The target was the preprotein translocase subunit SecB from Mycoplasmatota.

Target sequence: MEQKQNIQIRLLGYTVDKISFIANKSFDFKANPKIKMTPKFDREITKIDEQTFIMSLSISFDHPENNIPFFMDVQVSGKFIFTDWETDKFYRIAKSHATSVLYPYVRALVTTVTANANVPPYILPIMNSNILFKDKATR

Starting minibinder sequence: GRWTLRERSYLFQIPKRKSDDPEDAFILVRSENEDEDDEDGDVDVRYRVIDARTGRVYDGFNDRLIAVAETFDPYDDDQQEEIVRLALAQ

Backbone model:
């Protein structure tokens, strides 16, 4: 029986690079019963060598008009082993996998910080995190 | 070789009704990527709507819904209600 060869991606370790939270003390909760939040996600992928890359996944709550109850920035980076750099298809699989590995950490940090900050907690959805970023192979 | 790629998106949760249940929502995603095949380096923008409960994805095949989503304004409650109405009608 022939074993199926898998693309081997493994998280070597991760770092919480940044947690920043600033309460908006001028926010009027009574005047704003519906809180409008449009967080921004950034993903940065750096290939280090033929076997490793680093992915950083961050979320920012930043609103120019300051009509939100807090400002927050969370960034997590992971170092990954990836052993099959031969095609764009394998590369794209590694990006999607690394994102799904890091997204729950970001989600947990956003939940924990907002739940402990005496603001309405912001809960990121449980979802397939590869839909956050455009993929040429996805239509 | 060593290289770096950067990608960005925006997320907004639109409640289907007055509810704190995060699954009782549509998720609007606006993705911004540089098209690697585009020598001009233009930012390619894509909108998707996702039903948080079912995971159903609405994209370019849902022309009316996506057309409204492309003009999304987080401070326009009527627009958000229209997105919900169109998504539920699919």

All structures and binding outcomes described here came from a model, and none was measured.

## Candidate 1: S9→L

The change S9→L, in the binder's first strand, came out ahead in the prediction and gave a new incumbent. Serine had paired through its backbone with target F41 and hydrogen-bonded to the backbone of target L132. Leucine kept the pairing and traded the other bond for packing against target F41, L132 and F133. This hydrophobic patch plausibly suited a nonpolar side chain, although the binder also shifted, altering contacts elsewhere.

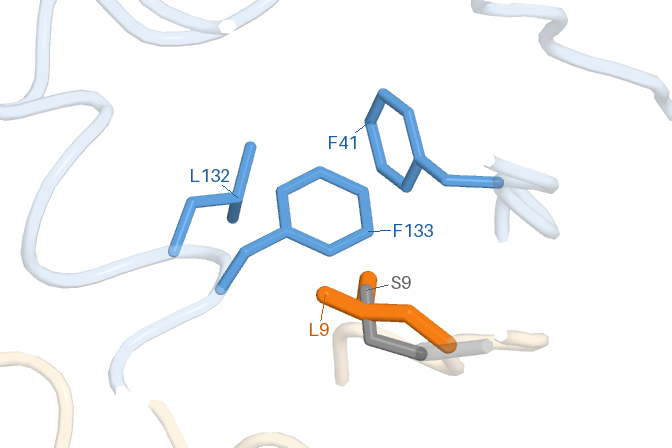
S9→L near target F41, L132 and F133, with the old side chain gray, the new one orange and target residues blue. These views use one predicted model apiece and draw its polar contacts as dashes; the description keeps to bonds found in a majority of the models.

## Candidate 2: E7→G and R48→V

Combining E7→G in the first strand with R48→V in the third put the design far behind in the prediction. Binder E7 had formed a salt bridge and a backbone hydrogen bond with target R43. Binder R48 had hydrogen-bonded to the backbone of target F133 and K134 and formed a salt bridge with target D135. Neither replacement carried a charge, and the complex could no longer be placed reliably. This candidate alone could not show which change mattered.

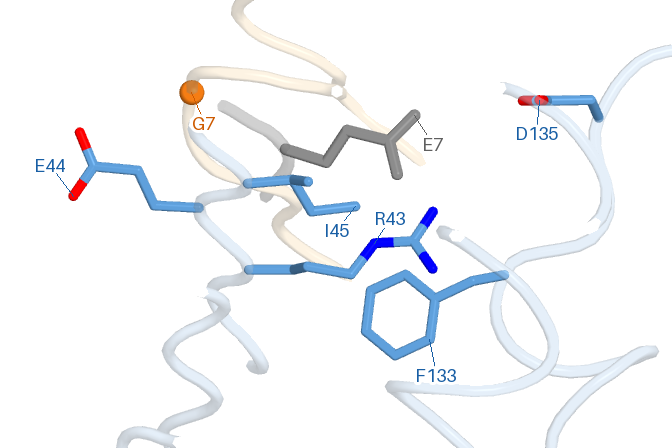
E7→G laid onto the earlier pose, near target R43, F133 and D135.

## Candidate 3: Y75→F

With Y75→F, in a binder loop, the prediction fell far behind the incumbent. Tyrosine had rested against target K36, M37, T38, H63 and I68 and hydrogen-bonded to the backbone of target T38 and D62. Phenylalanine, which lacks only the hydroxyl, held no lasting contact, and the binder moved. The hydroxyl therefore seemed to anchor the ring between these target loops.

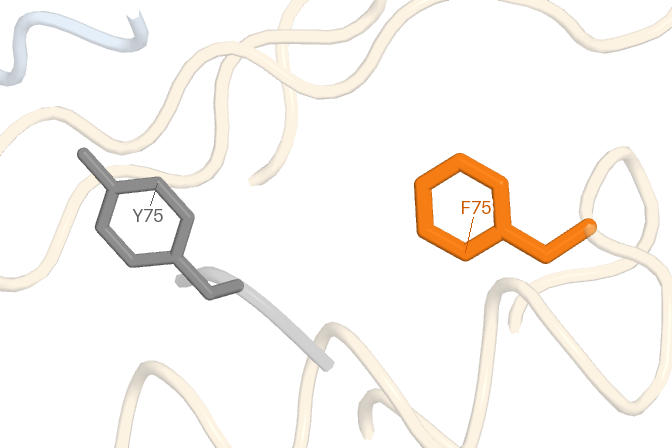
Y75→F, with the old binder laid onto the new pose and no target residue near enough to draw.

## Candidate 4: I14→T

The loop change I14→T came out level in the prediction and was not kept. Neither side chain was in regular contact with the target, which probably explained the tolerance. A hydrogen bond between binder Q80 and target K36 disappeared at no evident cost.

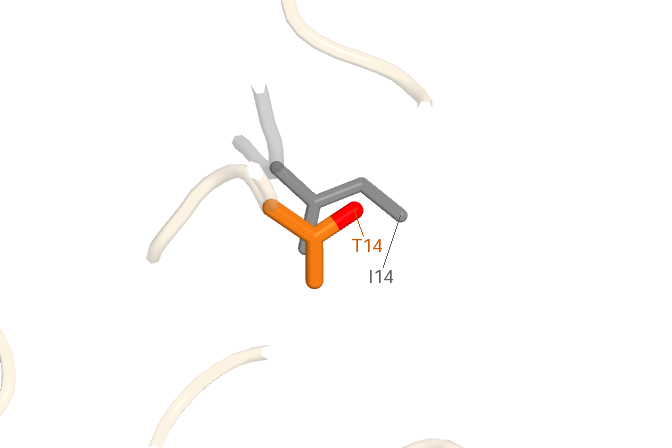
I14→T, with no target residue close enough to be shown.

## Candidate 5: W3→Y and Y75→D

The candidate carrying W3→Y in the first strand and Y75→D in the loop came out behind in the prediction. At position 3, tyrosine preserved the packing and hydrogen bonds with target K47 and Y91 but lost tryptophan's contact with target I45. At position 75, the short aspartate only grazed target K36, giving up the ring's packing and hydrogen bonds, and the binder shifted. Either loss could have contributed, and the contacts did not explain why the setback was milder than with Y75→F.

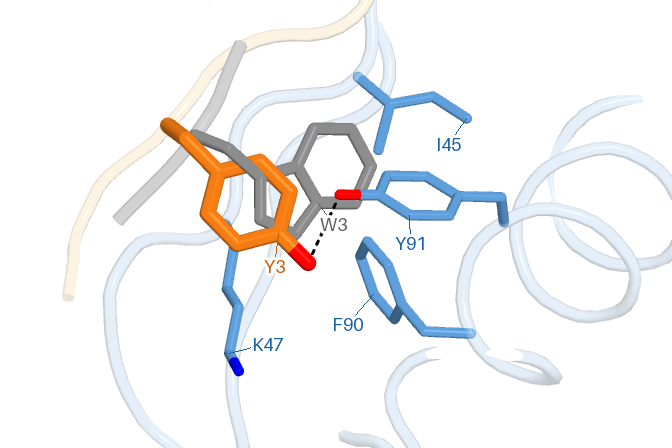
W3→Y beside target I45, K47, F90 and Y91.

## Candidate 6: R48→K

R48→K, in the third strand, left the prediction about even, and the incumbent stood. Lysine only brushed target K134, D135 and K136, where arginine had made backbone hydrogen bonds and a salt bridge. Those interactions appeared dispensable, perhaps because arginine's benefit was offset by its closeness to the like-charged target R43.

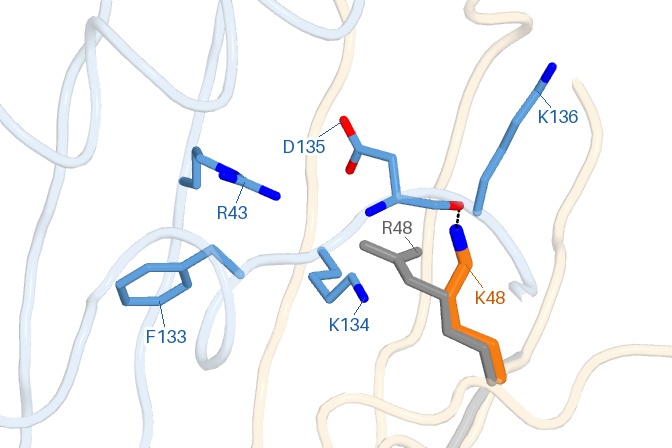
R48→K near target R43, F133, K134, D135 and K136.

## Candidate 7: R6→W and D73→W

Together, R6→W in the first strand and D73→W in a loop came out far behind in the prediction. Binder R6 had lain against target E44 and formed a salt bridge with it, whereas binder D73 had scarcely reached target P64. The variant had no dependable modelled position. The missing charge pair or the bulk of either tryptophan could have been responsible.

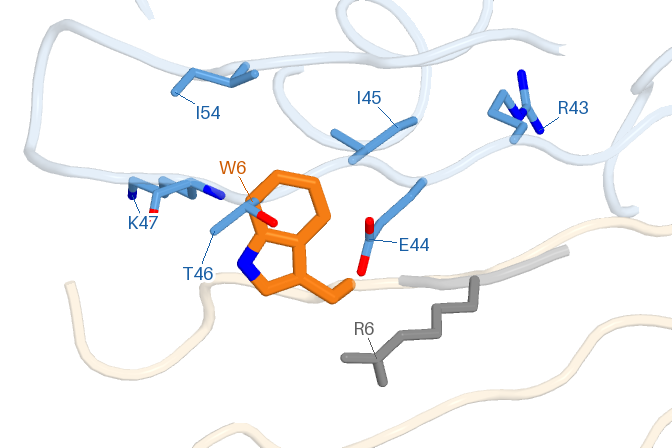
R6→W laid onto the earlier pose, near target R43, E44, I45 and T46.

## Candidate 8: R2→K and L11→M

The prediction moved neither ahead nor behind with R2→K, near the binder's N-terminus, and L11→M, in its first strand. Position 2 remained marginal, lightly touching target K47, while methionine packed against target P125 and M127 as leucine had. Both changes conserved the side chain's character, and neither was carried forward.

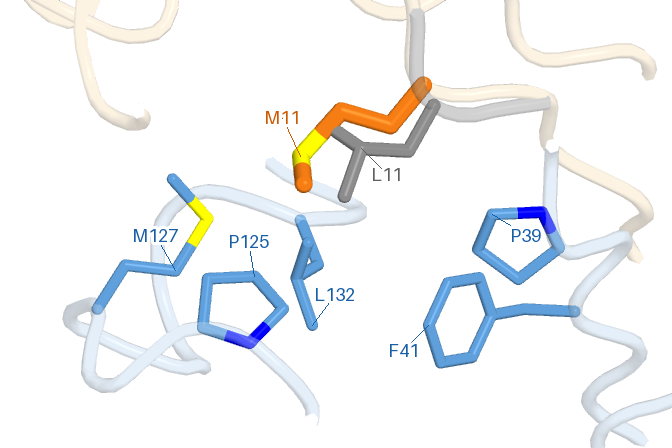
L11→M among target P39, F41, P125, M127 and L132.

## Candidate 9: E7→L and R48→M

Pairing E7→L in the first strand with R48→M in the third left the design far behind in the prediction. These nonpolar side chains could not reproduce the salt bridges from binder E7 to target R43 and from binder R48 to target D135, and no trustworthy arrangement emerged. Since R48→K had lost its bridge harmlessly, position 7 was the likelier cause, though lysine had at least retained the charge.

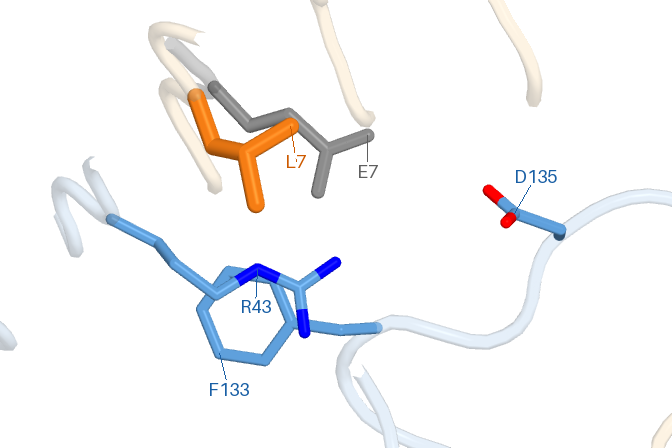
E7→L laid onto the earlier pose, near target R43, F133 and D135.

## Candidate 10: L9→A and D78→A

L9→A in the first strand, with D78→A in the second helix, came out ahead in the prediction, and both entered the incumbent. Alanine at position 9 kept the backbone bond to target F41 and the packing on target F133, while giving up side-chain contact with target F41 and L132. Binder V29 gained contact with target F133. Position 78 had no persistent contact in either form. Leucine's bulk thus seemed unnecessary, but the gain could not be assigned to either change.

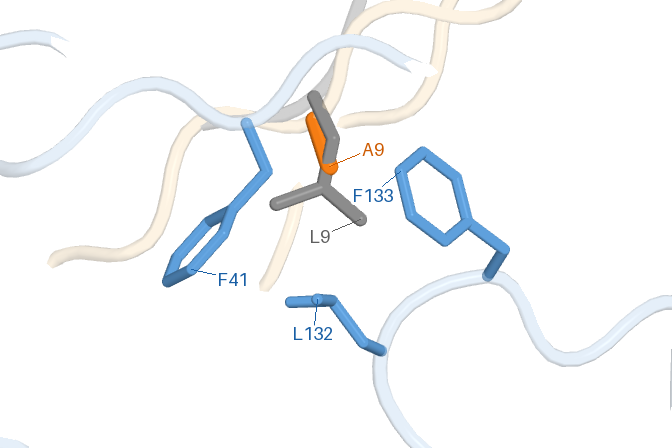
L9→A beside target F41, L132 and F133.

## Candidate 11: E7→G and Y75→D

Making E7→G in the first strand alongside Y75→D in the loop sent the prediction far behind. The changes removed the salt bridge to target R43 and the ring that had packed against target K36, T38, H63 and I68. The model found no convincing placement, consistent with the loss of anchors at separate parts of the interface.

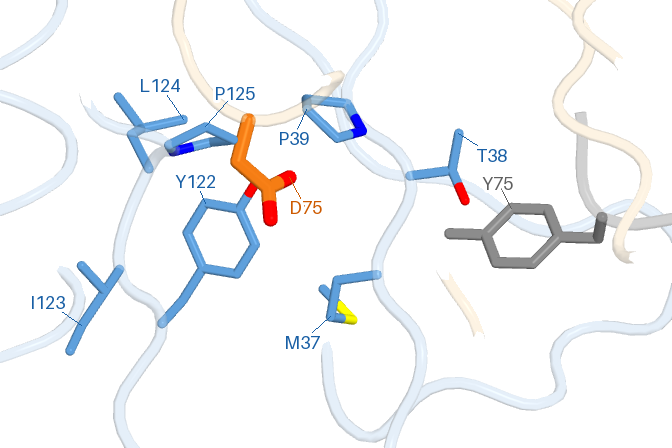
Y75→D laid onto the earlier pose, near target M37, T38 and P39.

## Candidate 12: D37→S

For D37→S, in a binder loop, the prediction was essentially unchanged, and the incumbent was retained. Neither aspartate nor serine engaged the target consistently, so the charge there appeared to matter little.

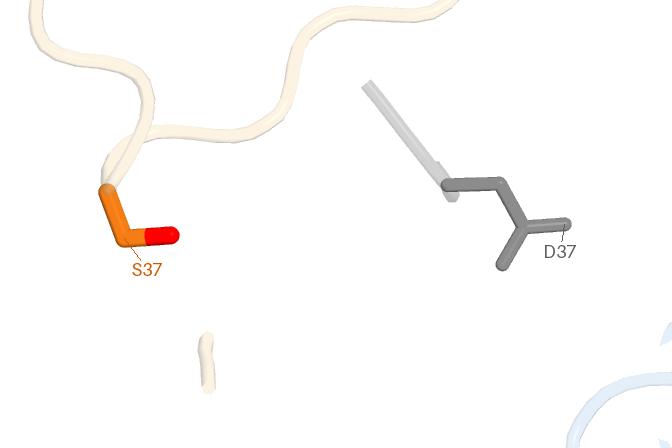
D37→S, with the old binder laid onto the new pose and no target residue within drawing range.

## Candidate 13: N33→F and Q80→A

The combination of N33→F in the second strand and Q80→A in the second helix came out ahead in the prediction and became the incumbent. Position 33 had no stable target contact in the previous incumbent or in this one. Alanine at position 80 gave up glutamine's hydrogen bond to target K36, and binder V57 lost contact with target D135. The contacts did not account for the improvement, and neither change was tested alone.

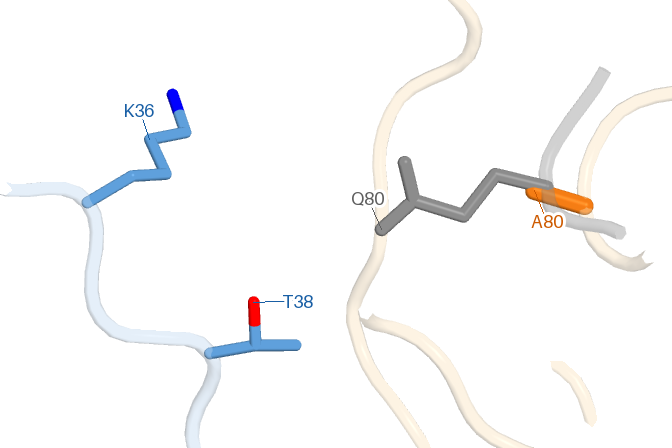
Q80→A near target K36 and T38.

## Candidate 14: E7→G

On its own, the first-strand change E7→G came out far behind in the prediction. Glutamate had packed against target R43 and F133 as well as forming the salt bridge with R43, and without it the model could not settle on a complex. This change was thus sufficient for the kind of loss seen in candidates 2 and 11. Besides removing the side chain, glycine may have loosened the strand.

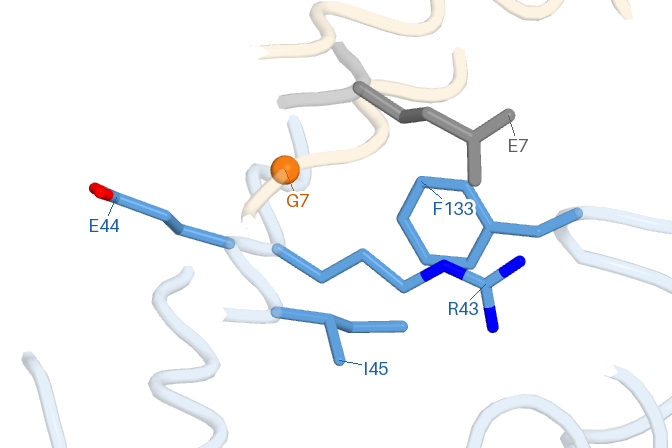
E7→G laid onto the earlier pose, near target R43, E44, I45 and F133.

## Candidate 15: Y10→I and P74→K

Y10→I in the first strand and P74→K in a loop together finished far behind in the prediction. Isoleucine still packed against target K40, as tyrosine had, but lysine lost proline's contact with target T38, and the binder shifted. Proline's rigidity may have helped position the neighbouring binder Y75, although an effect of the smaller side chain at position 10 could not be excluded.

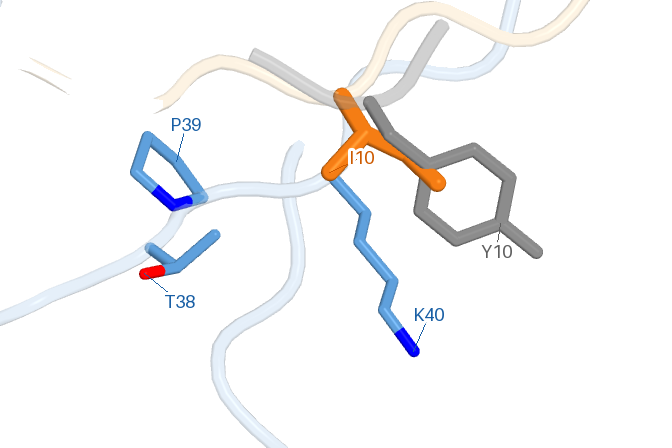
Y10→I beside target T38, P39 and K40.

## Candidate 16: E7→K

Reversing the charge in the first strand with E7→K placed the candidate far behind in the prediction. Lysine kept the backbone bond to target R43 and the packing on target F133, and formed a new salt bridge with target D135. However, it brought a positive charge close to R43, and the binder moved. Together with the glycine and leucine variants, this suggested that the site required an acidic partner for R43.

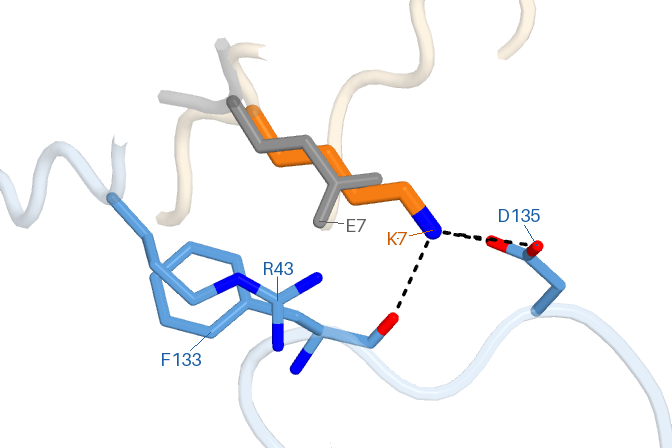
E7→K near target R43, F133 and D135.

## Candidate 17: L5→F and I27→K

With L5→F in the first strand and I27→K in the second, the design came out behind in the prediction. Phenylalanine preserved leucine's backbone bond to target I45 and its packing against target I45 and K95. Lysine still met target L132 but lost isoleucine's contact with target I131, while binder V29 lost contact with target F133. A charge against this hydrophobic stretch was a plausible cause, though the changes were not separated.

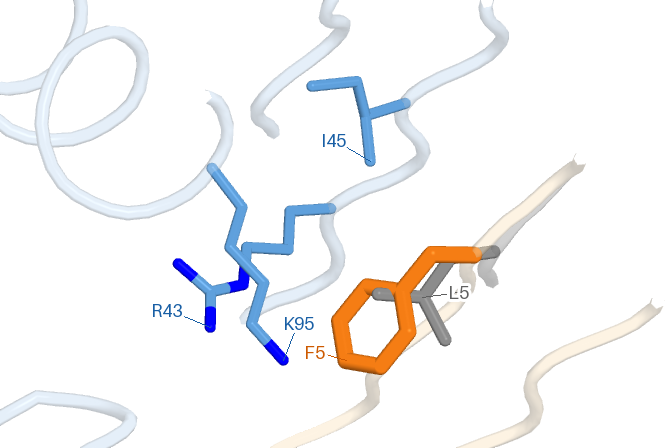
L5→F near target R43, I45 and K95.

## The resulting design and the target's preferences

Candidate 13 was the best design overall and came out far ahead of the start in the prediction, with a confidently modelled interface. Its net changes were S9→A, N33→F, D78→A and Q80→A.

Final sequence: GRWTLRERAYLFQIPKRKSDDPEDAFILVRSEFEDEDDEDGDVDVRYRVIDARTGRVYDGFNDRLIAVAETFDPYDDAQAEEIVRLALAQ

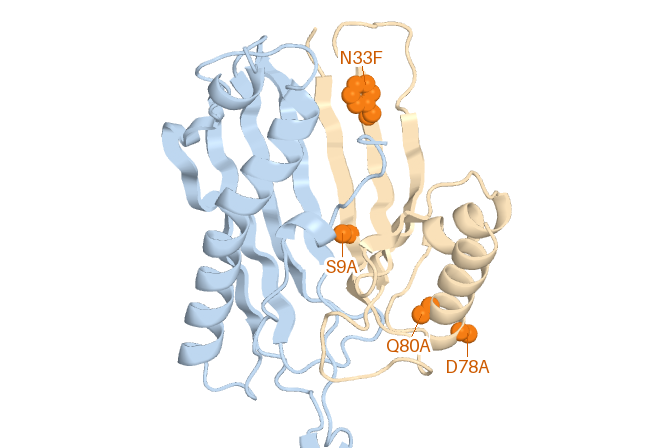
The whole final complex, with the target pale blue, the binder pale orange and side chains that differ from the start as orange spheres.

The predictions favored a binder strand that paired with the target's edge, running from target K47 to P39, through the backbone of binder positions 3, 5, 7, 9 and 11. The clearest side-chain requirements were glutamate at binder position 7, opposite target R43, and tyrosine at binder position 75, whose hydroxyl appeared to fix it beside target T38.

Around target I131, L132 and F133, they favored nonpolar contacts from binder positions 9, 27 and 29, with alanine sufficient at position 9. Binder W3, L5, R6, Y10, I27, D73 and P74 were replaced only in pairs that fell behind, so keeping them was prudent, though their individual importance remained unresolved. Conservative changes were tolerated at binder positions 2, 11 and 48, as were the small polar residues tried at 14 and 37. Above all, the predictions argued against removing or reversing the charge facing target R43 and against stripping the hydroxyl from binder Y75.